# Side-chain replacements in a minibinder for a DinB-like protein

The target is a DinB-like domain-containing protein from Propionibacteriales.

Target sequence: MQAAWAETVASTPPSLLDAHVEDEWSLVETLRHLVLATDAWLRGGVLGVEQPFHELGLIFTGAGEMGFDMSIFRTDTPGFEEVVAVRAERQAMVTELLATATPELLAEERRNPWGGDDWKPTVGDCVRVILEEEWAHLRYVRRDLALLGEKSVAGS

Starting binder: MSSFSSPSDGLFALPSGEEDREYRNYVFQLIAQIRQESPEAFLRILRNLKENFPGAYEALMEFIRENQ

All structures and outcomes here come from a prediction model rather than measurement, and real binding may differ.

## Round 1: isoleucine 31 to threonine

Does this variant bind the target less well than the template, our best design so far?

Prediction: Yes, far less well. Binder Ile31, in helix 2, has no steady target contact, yet with threonine no reliable complex emerges. Contacts do not explain this; perhaps the hydrophobic isoleucine supports the binder's fold.

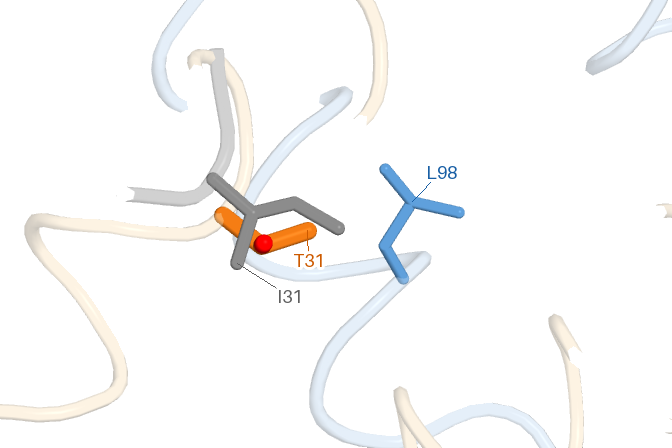
Isoleucine 31 to threonine near target Leu98, with old side chains gray, new ones orange and target residues blue. Throughout, dashed lines are the polar contacts of just the one model drawn; the description keeps to bonds found in a majority of the models.

## Round 2: leucine 11 to valine, leucine 30 to phenylalanine, isoleucine 45 to phenylalanine

Which way do these replacements shift affinity?

Prediction: Sharply downward. In the template, Leu11 (helix 1) grazes target Arg128, Leu30 (helix 2) rests on target Met1, and Ile45 (helix 3) meets target Leu98 and Ala99. The variant cannot be placed confidently. The added rings may crowd the interface, but neither is tested alone.

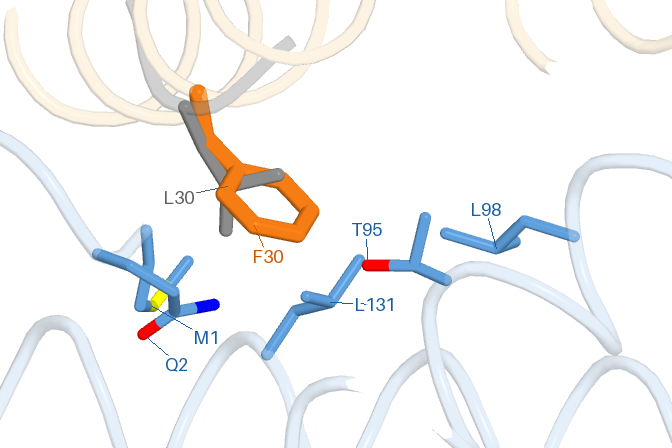
Leucine 30 to phenylalanine, with target Met1, Gln2, Thr95, Leu98 and Leu131.

## Round 3: leucine 14 to phenylalanine, leucine 30 to valine, phenylalanine 53 to glycine

Do these replacements leave the target more firmly bound?

Prediction: No, much less firmly. Binder Val30 still reaches target Met1, but loop residue 14 loses its faint contact with target Arg128 and Glu132. Glycine, having no side chain, gives up the packing of loop residue Phe53 against target Ala101, Thr102, Pro103 and Leu106. That is a plausible cause, though not an isolated one.

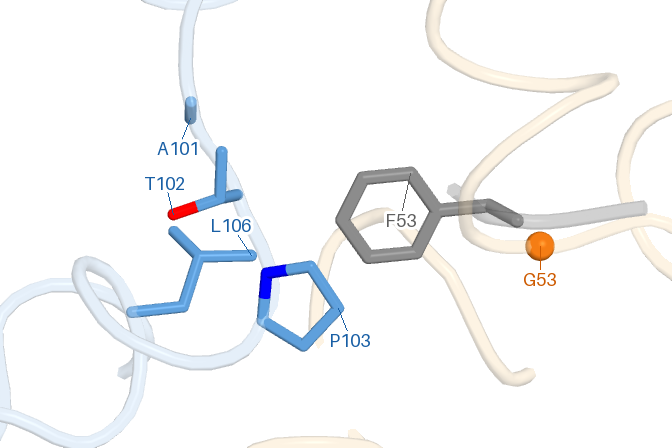
Phenylalanine 53 to glycine, with target Ala101, Thr102, Pro103 and Leu106.

## Round 4: leucine 14 to valine, tyrosine 26 to glutamate, asparagine 52 to tyrosine

For binding, is this variant an improvement or a regression?

Prediction: A large regression, with no dependable binding arrangement. In the template, Tyr26 (helix 2) lies against target Glu134, Trp135 and Leu138, and Asn52 (helix 3) against target Pro103. Glutamate would put a negative charge beside Glu134, although the other replacements may contribute.

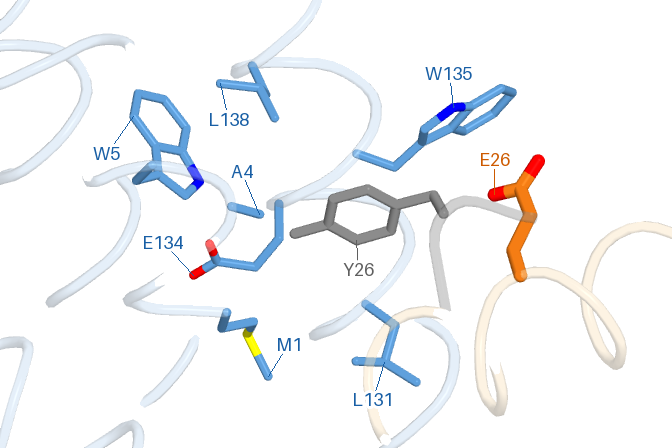
Tyrosine 26 to glutamate, overlaid on the template's pose near target Glu134, Trp135 and Leu138.

## Round 5: isoleucine 34 to threonine

What effect does this replacement have on affinity?

Prediction: Nothing discernible. Binder Ile34, in helix 2, packs against target Thr95, which the smaller threonine only brushes, while binder Leu11 settles against target Arg128. Close packing at position 34 seems dispensable. The template stays.

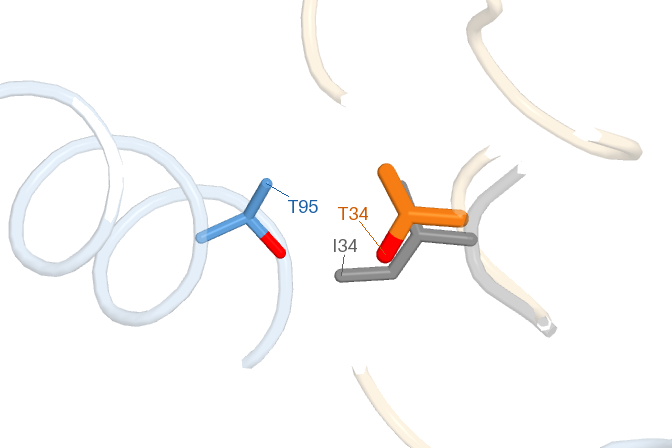
Isoleucine 34 to threonine, beside target Thr95.

## Round 6: aspartate 9 to serine

Does this replacement make the complex less stable?

Prediction: No, stability is about the same. Binder Asp9, in helix 1, has no lasting target contact. Serine just reaches target Asp125 and the binder shifts position, but removing the charge brings no evident benefit, so Asp9 stays.

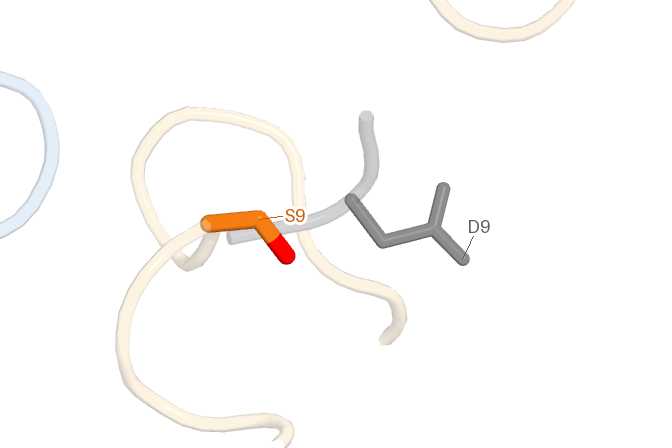
Aspartate 9 to serine, with the old binder overlaid on the new pose.

## Round 7: leucine 14 to serine

Does this variant bind less well than the template?

Prediction: No, about as well. Binder Leu14 only skims target Arg128 and Glu132, and serine makes no steady contact. This loop position apparently contributes little, which points to the other replacements in rounds 3 and 4. The template is unchanged.

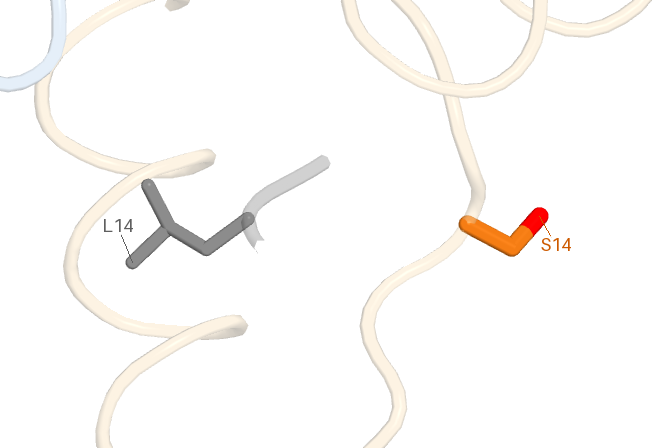
Leucine 14 to serine, with the old binder overlaid on the new pose.

## Round 8: tyrosine 26 to phenylalanine

In which direction does affinity move?

Prediction: Upward. The binder's ring still packs against target Glu134 and Trp135, though no longer against Leu138. Since only the hydroxyl is removed, the site may prefer a ring without a polar group to bury. This variant becomes the template.

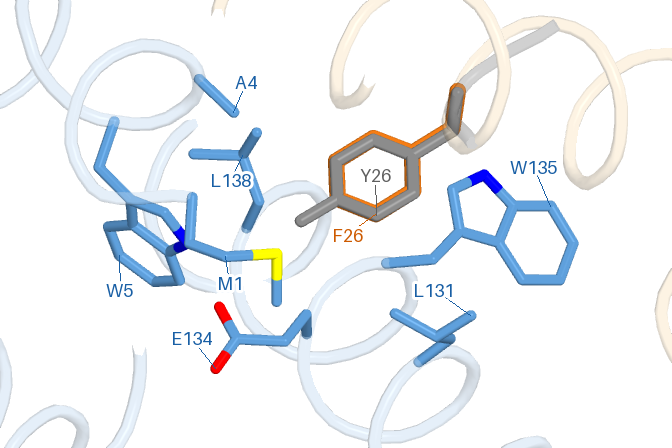
Tyrosine 26 to phenylalanine, with target residues including Glu134, Trp135 and Leu138.

## Round 9: proline 7 to tyrosine, tyrosine 23 to leucine, asparagine 48 to tyrosine

Is the target held more firmly than by the new template?

Prediction: No, far less firmly, and no credible pose remains. In the template, Pro7 (helix 1) touches target Asp125, and Tyr23 (helix 2) spans target Arg128, Leu131, Glu132 and Trp135. Binder Asn48 (helix 3) hydrogen-bonds to the backbone of target Leu98 and Ala101. Disturbing any of these could be responsible.

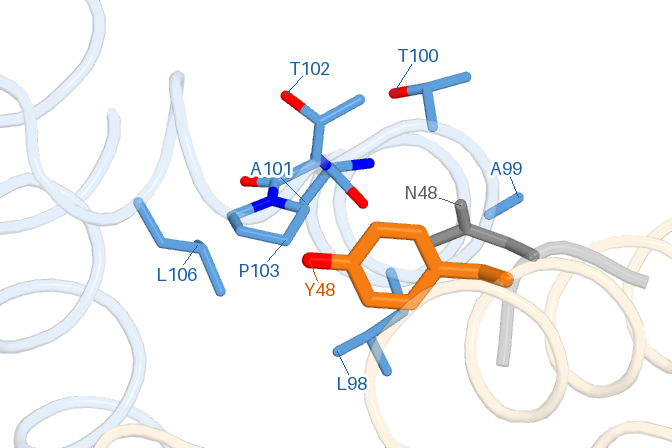
Asparagine 48 to tyrosine, overlaid on the template's pose near target Leu98 through Pro103.

## Round 10: leucine 11 to valine

Is this an improvement or a regression in binding?

Prediction: Neither; it performs on par. Binder Leu11 now packs against target Val127 and Arg128, and the shorter valine keeps only Val127. That tolerance suggests the phenylalanines were the trouble in round 2. The template retains leucine.

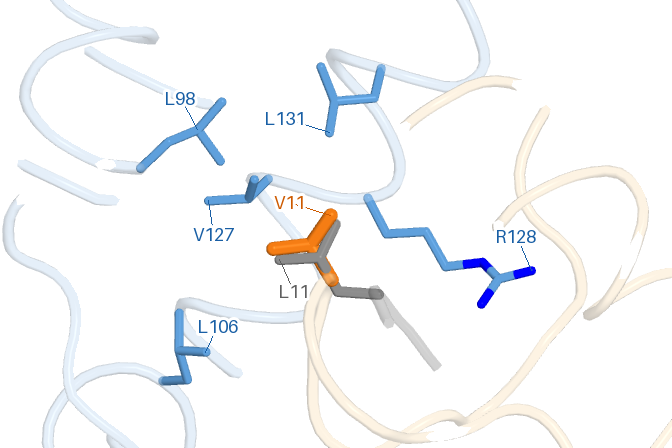
Leucine 11 to valine, with target residues including Val127 and Arg128.

## Round 11: phenylalanine 26 to leucine, isoleucine 45 to asparagine, phenylalanine 53 to tyrosine

How is affinity affected?

Prediction: It falls steeply, and the binder's placement becomes uncertain. The binder loses its ring beside target Trp135 and brings polar groups to positions that faced target Leu98, Ala99 and Leu106. Each change could weaken hydrophobic packing, but their effects cannot be separated.

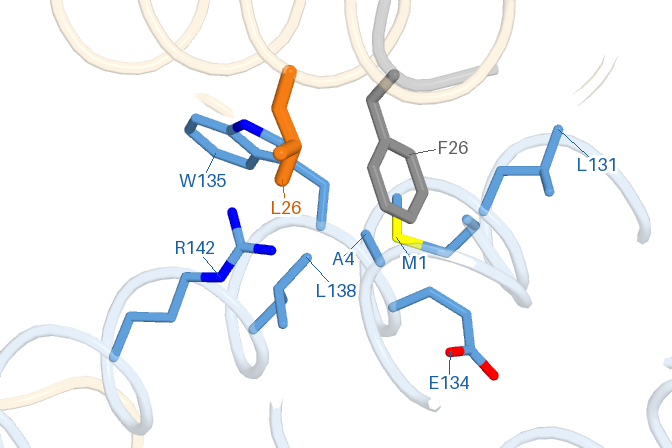
Phenylalanine 26 to leucine, with target residues including Glu134 and Trp135.

## Round 12: leucine 11 to isoleucine, arginine 44 to valine, phenylalanine 53 to histidine

Do these replacements destabilize the association?

Prediction: Yes, greatly, leaving no trustworthy complex. Binder Arg44, in helix 3, forms a salt bridge with target Glu96 that valine cannot make, and histidine is more polar than Phe53. Since position 11 tolerates valine, these changes seem likelier causes than the isoleucine.

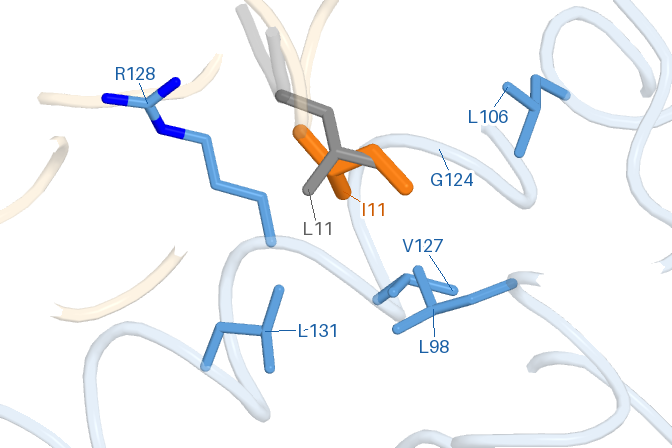
Leucine 11 to isoleucine, with target residues including Val127 and Arg128.

## Round 13: asparagine 52 to histidine

Does this variant bind less well than the template?

Prediction: No, roughly as well. Binder His52 keeps asparagine's contact with target Pro103 and adds target Thr102. An extra contact need not mean tighter binding, and Asn52 stays.

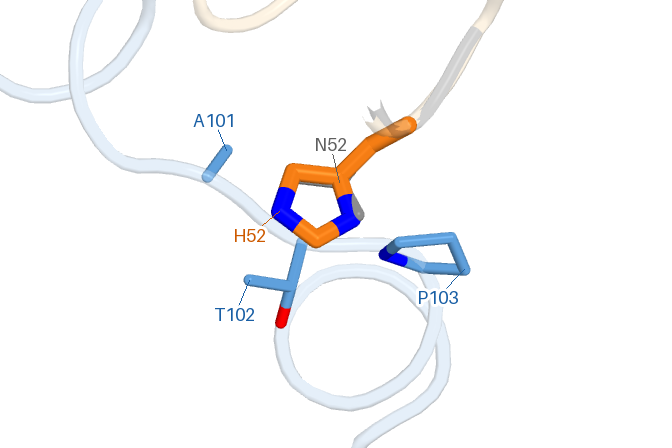
Asparagine 52 to histidine, with target Ala101, Thr102 and Pro103.

## Round 14: serine 8 to leucine, tyrosine 23 to lysine, phenylalanine 26 to methionine

Which way does affinity go?

Prediction: Far downward. Binder position 8, in helix 1, has no steady target contact before or after. Binder Lys23 and Met26 both reach target Trp135, but the rings' contacts with target Arg128, Leu131, Glu132 and Glu134 vanish. Flexible chains probably cover this surface poorly.

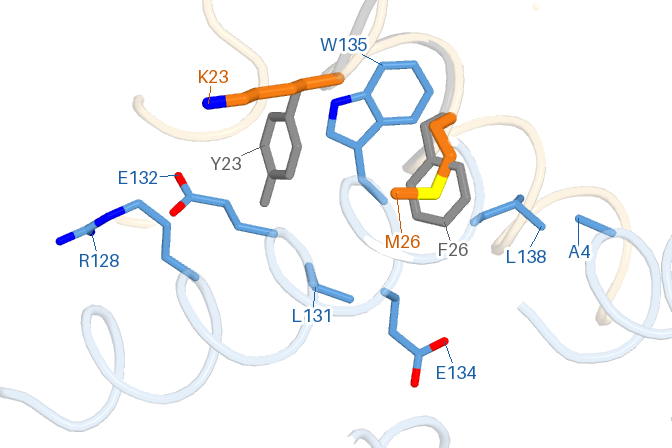
Phenylalanine 26 to methionine and tyrosine 23 to lysine, with target residues including Leu131 and Trp135.

## Round 15: phenylalanine 12 to isoleucine, asparagine 48 to histidine, asparagine 52 to tyrosine

Do these replacements give a firmer hold on the target?

Prediction: No, a much weaker one. Binder position 12, in helix 1, loses its slight contact with target Leu98. Binder His48 hydrogen-bonds to the backbone of target Ala99 instead of Leu98, keeping Ala101, and binder Tyr52 adds target Thr102. The pose moves, perhaps to accommodate the larger side chains, but the contacts single out no cause.

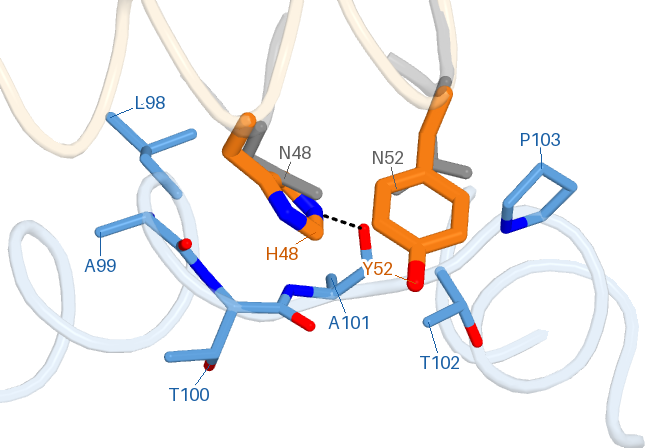
Asparagine 48 to histidine and asparagine 52 to tyrosine, with target Leu98 through Pro103.

## Round 16: glycine 10 to alanine, tyrosine 23 to phenylalanine, glutamine 33 to aspartate

Does binding improve or regress?

Prediction: It improves. Binder Ala10 keeps glycine's backbone hydrogen bond to target Arg128, and Phe23 keeps all of tyrosine's contacts. Binder Asp33, in helix 2, still touches target Ala3 but loses a hydrogen bond to the backbone of target Ala4. Alanine may steady helix 1, and phenylalanine may be easier to bury, but neither is tested alone. All three replacements carry forward.

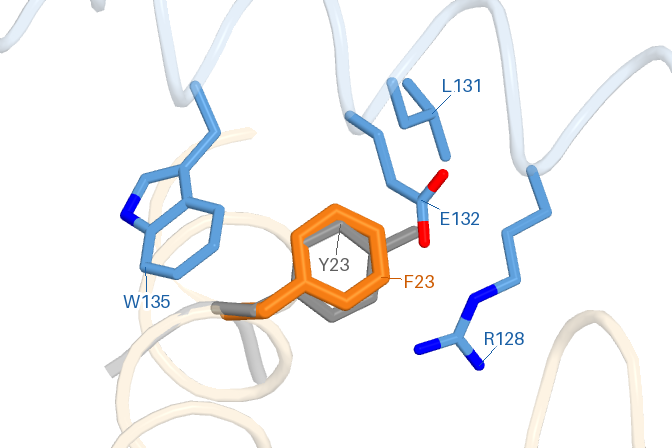
Tyrosine 23 to phenylalanine, with target Arg128, Leu131, Glu132 and Trp135.

## What this target wants

The best design combines rounds 8 and 16 and is predicted to bind better than the starting binder, with a confidently modelled interface.

Final binder: MSSFSSPSDALFALPSGEEDREFRNFVFQLIADIRQESPEAFLRILRNLKENFPGAYEALMEFIRENQ

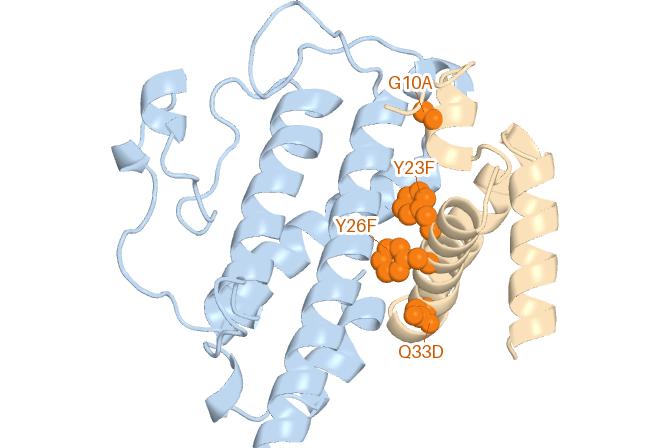
The final complex, with the target pale blue, the binder pale orange and side chains that differ from the start as orange spheres.

The predictions favor aromatic rings at binder positions 23 and 26, against the target helix bearing Leu131 and Trp135, with the clearest evidence for phenylalanine at 26. They also favor keeping aliphatic Leu30 against target Met1, Ile45 against target Leu98 and Ala99, and the Phe53 ring by target Pro103 and Leu106. Polar anchoring comes from binder Arg44 pairing with target Glu96, Asn48 and Glu37 bonding to target backbone, and the Ala10 backbone bonding to target Arg128.

Binder positions 9, 11, 14, 34 and 52 each tolerate a replacement without predicted gain. The predictions argue against threonine at 31. Less conclusively, because these changes come in groups, they also discourage removing the rings at 23, 26 or 53, placing polar groups at 45 or 53, losing Arg44, and enlarging residues 30, 45 or 48.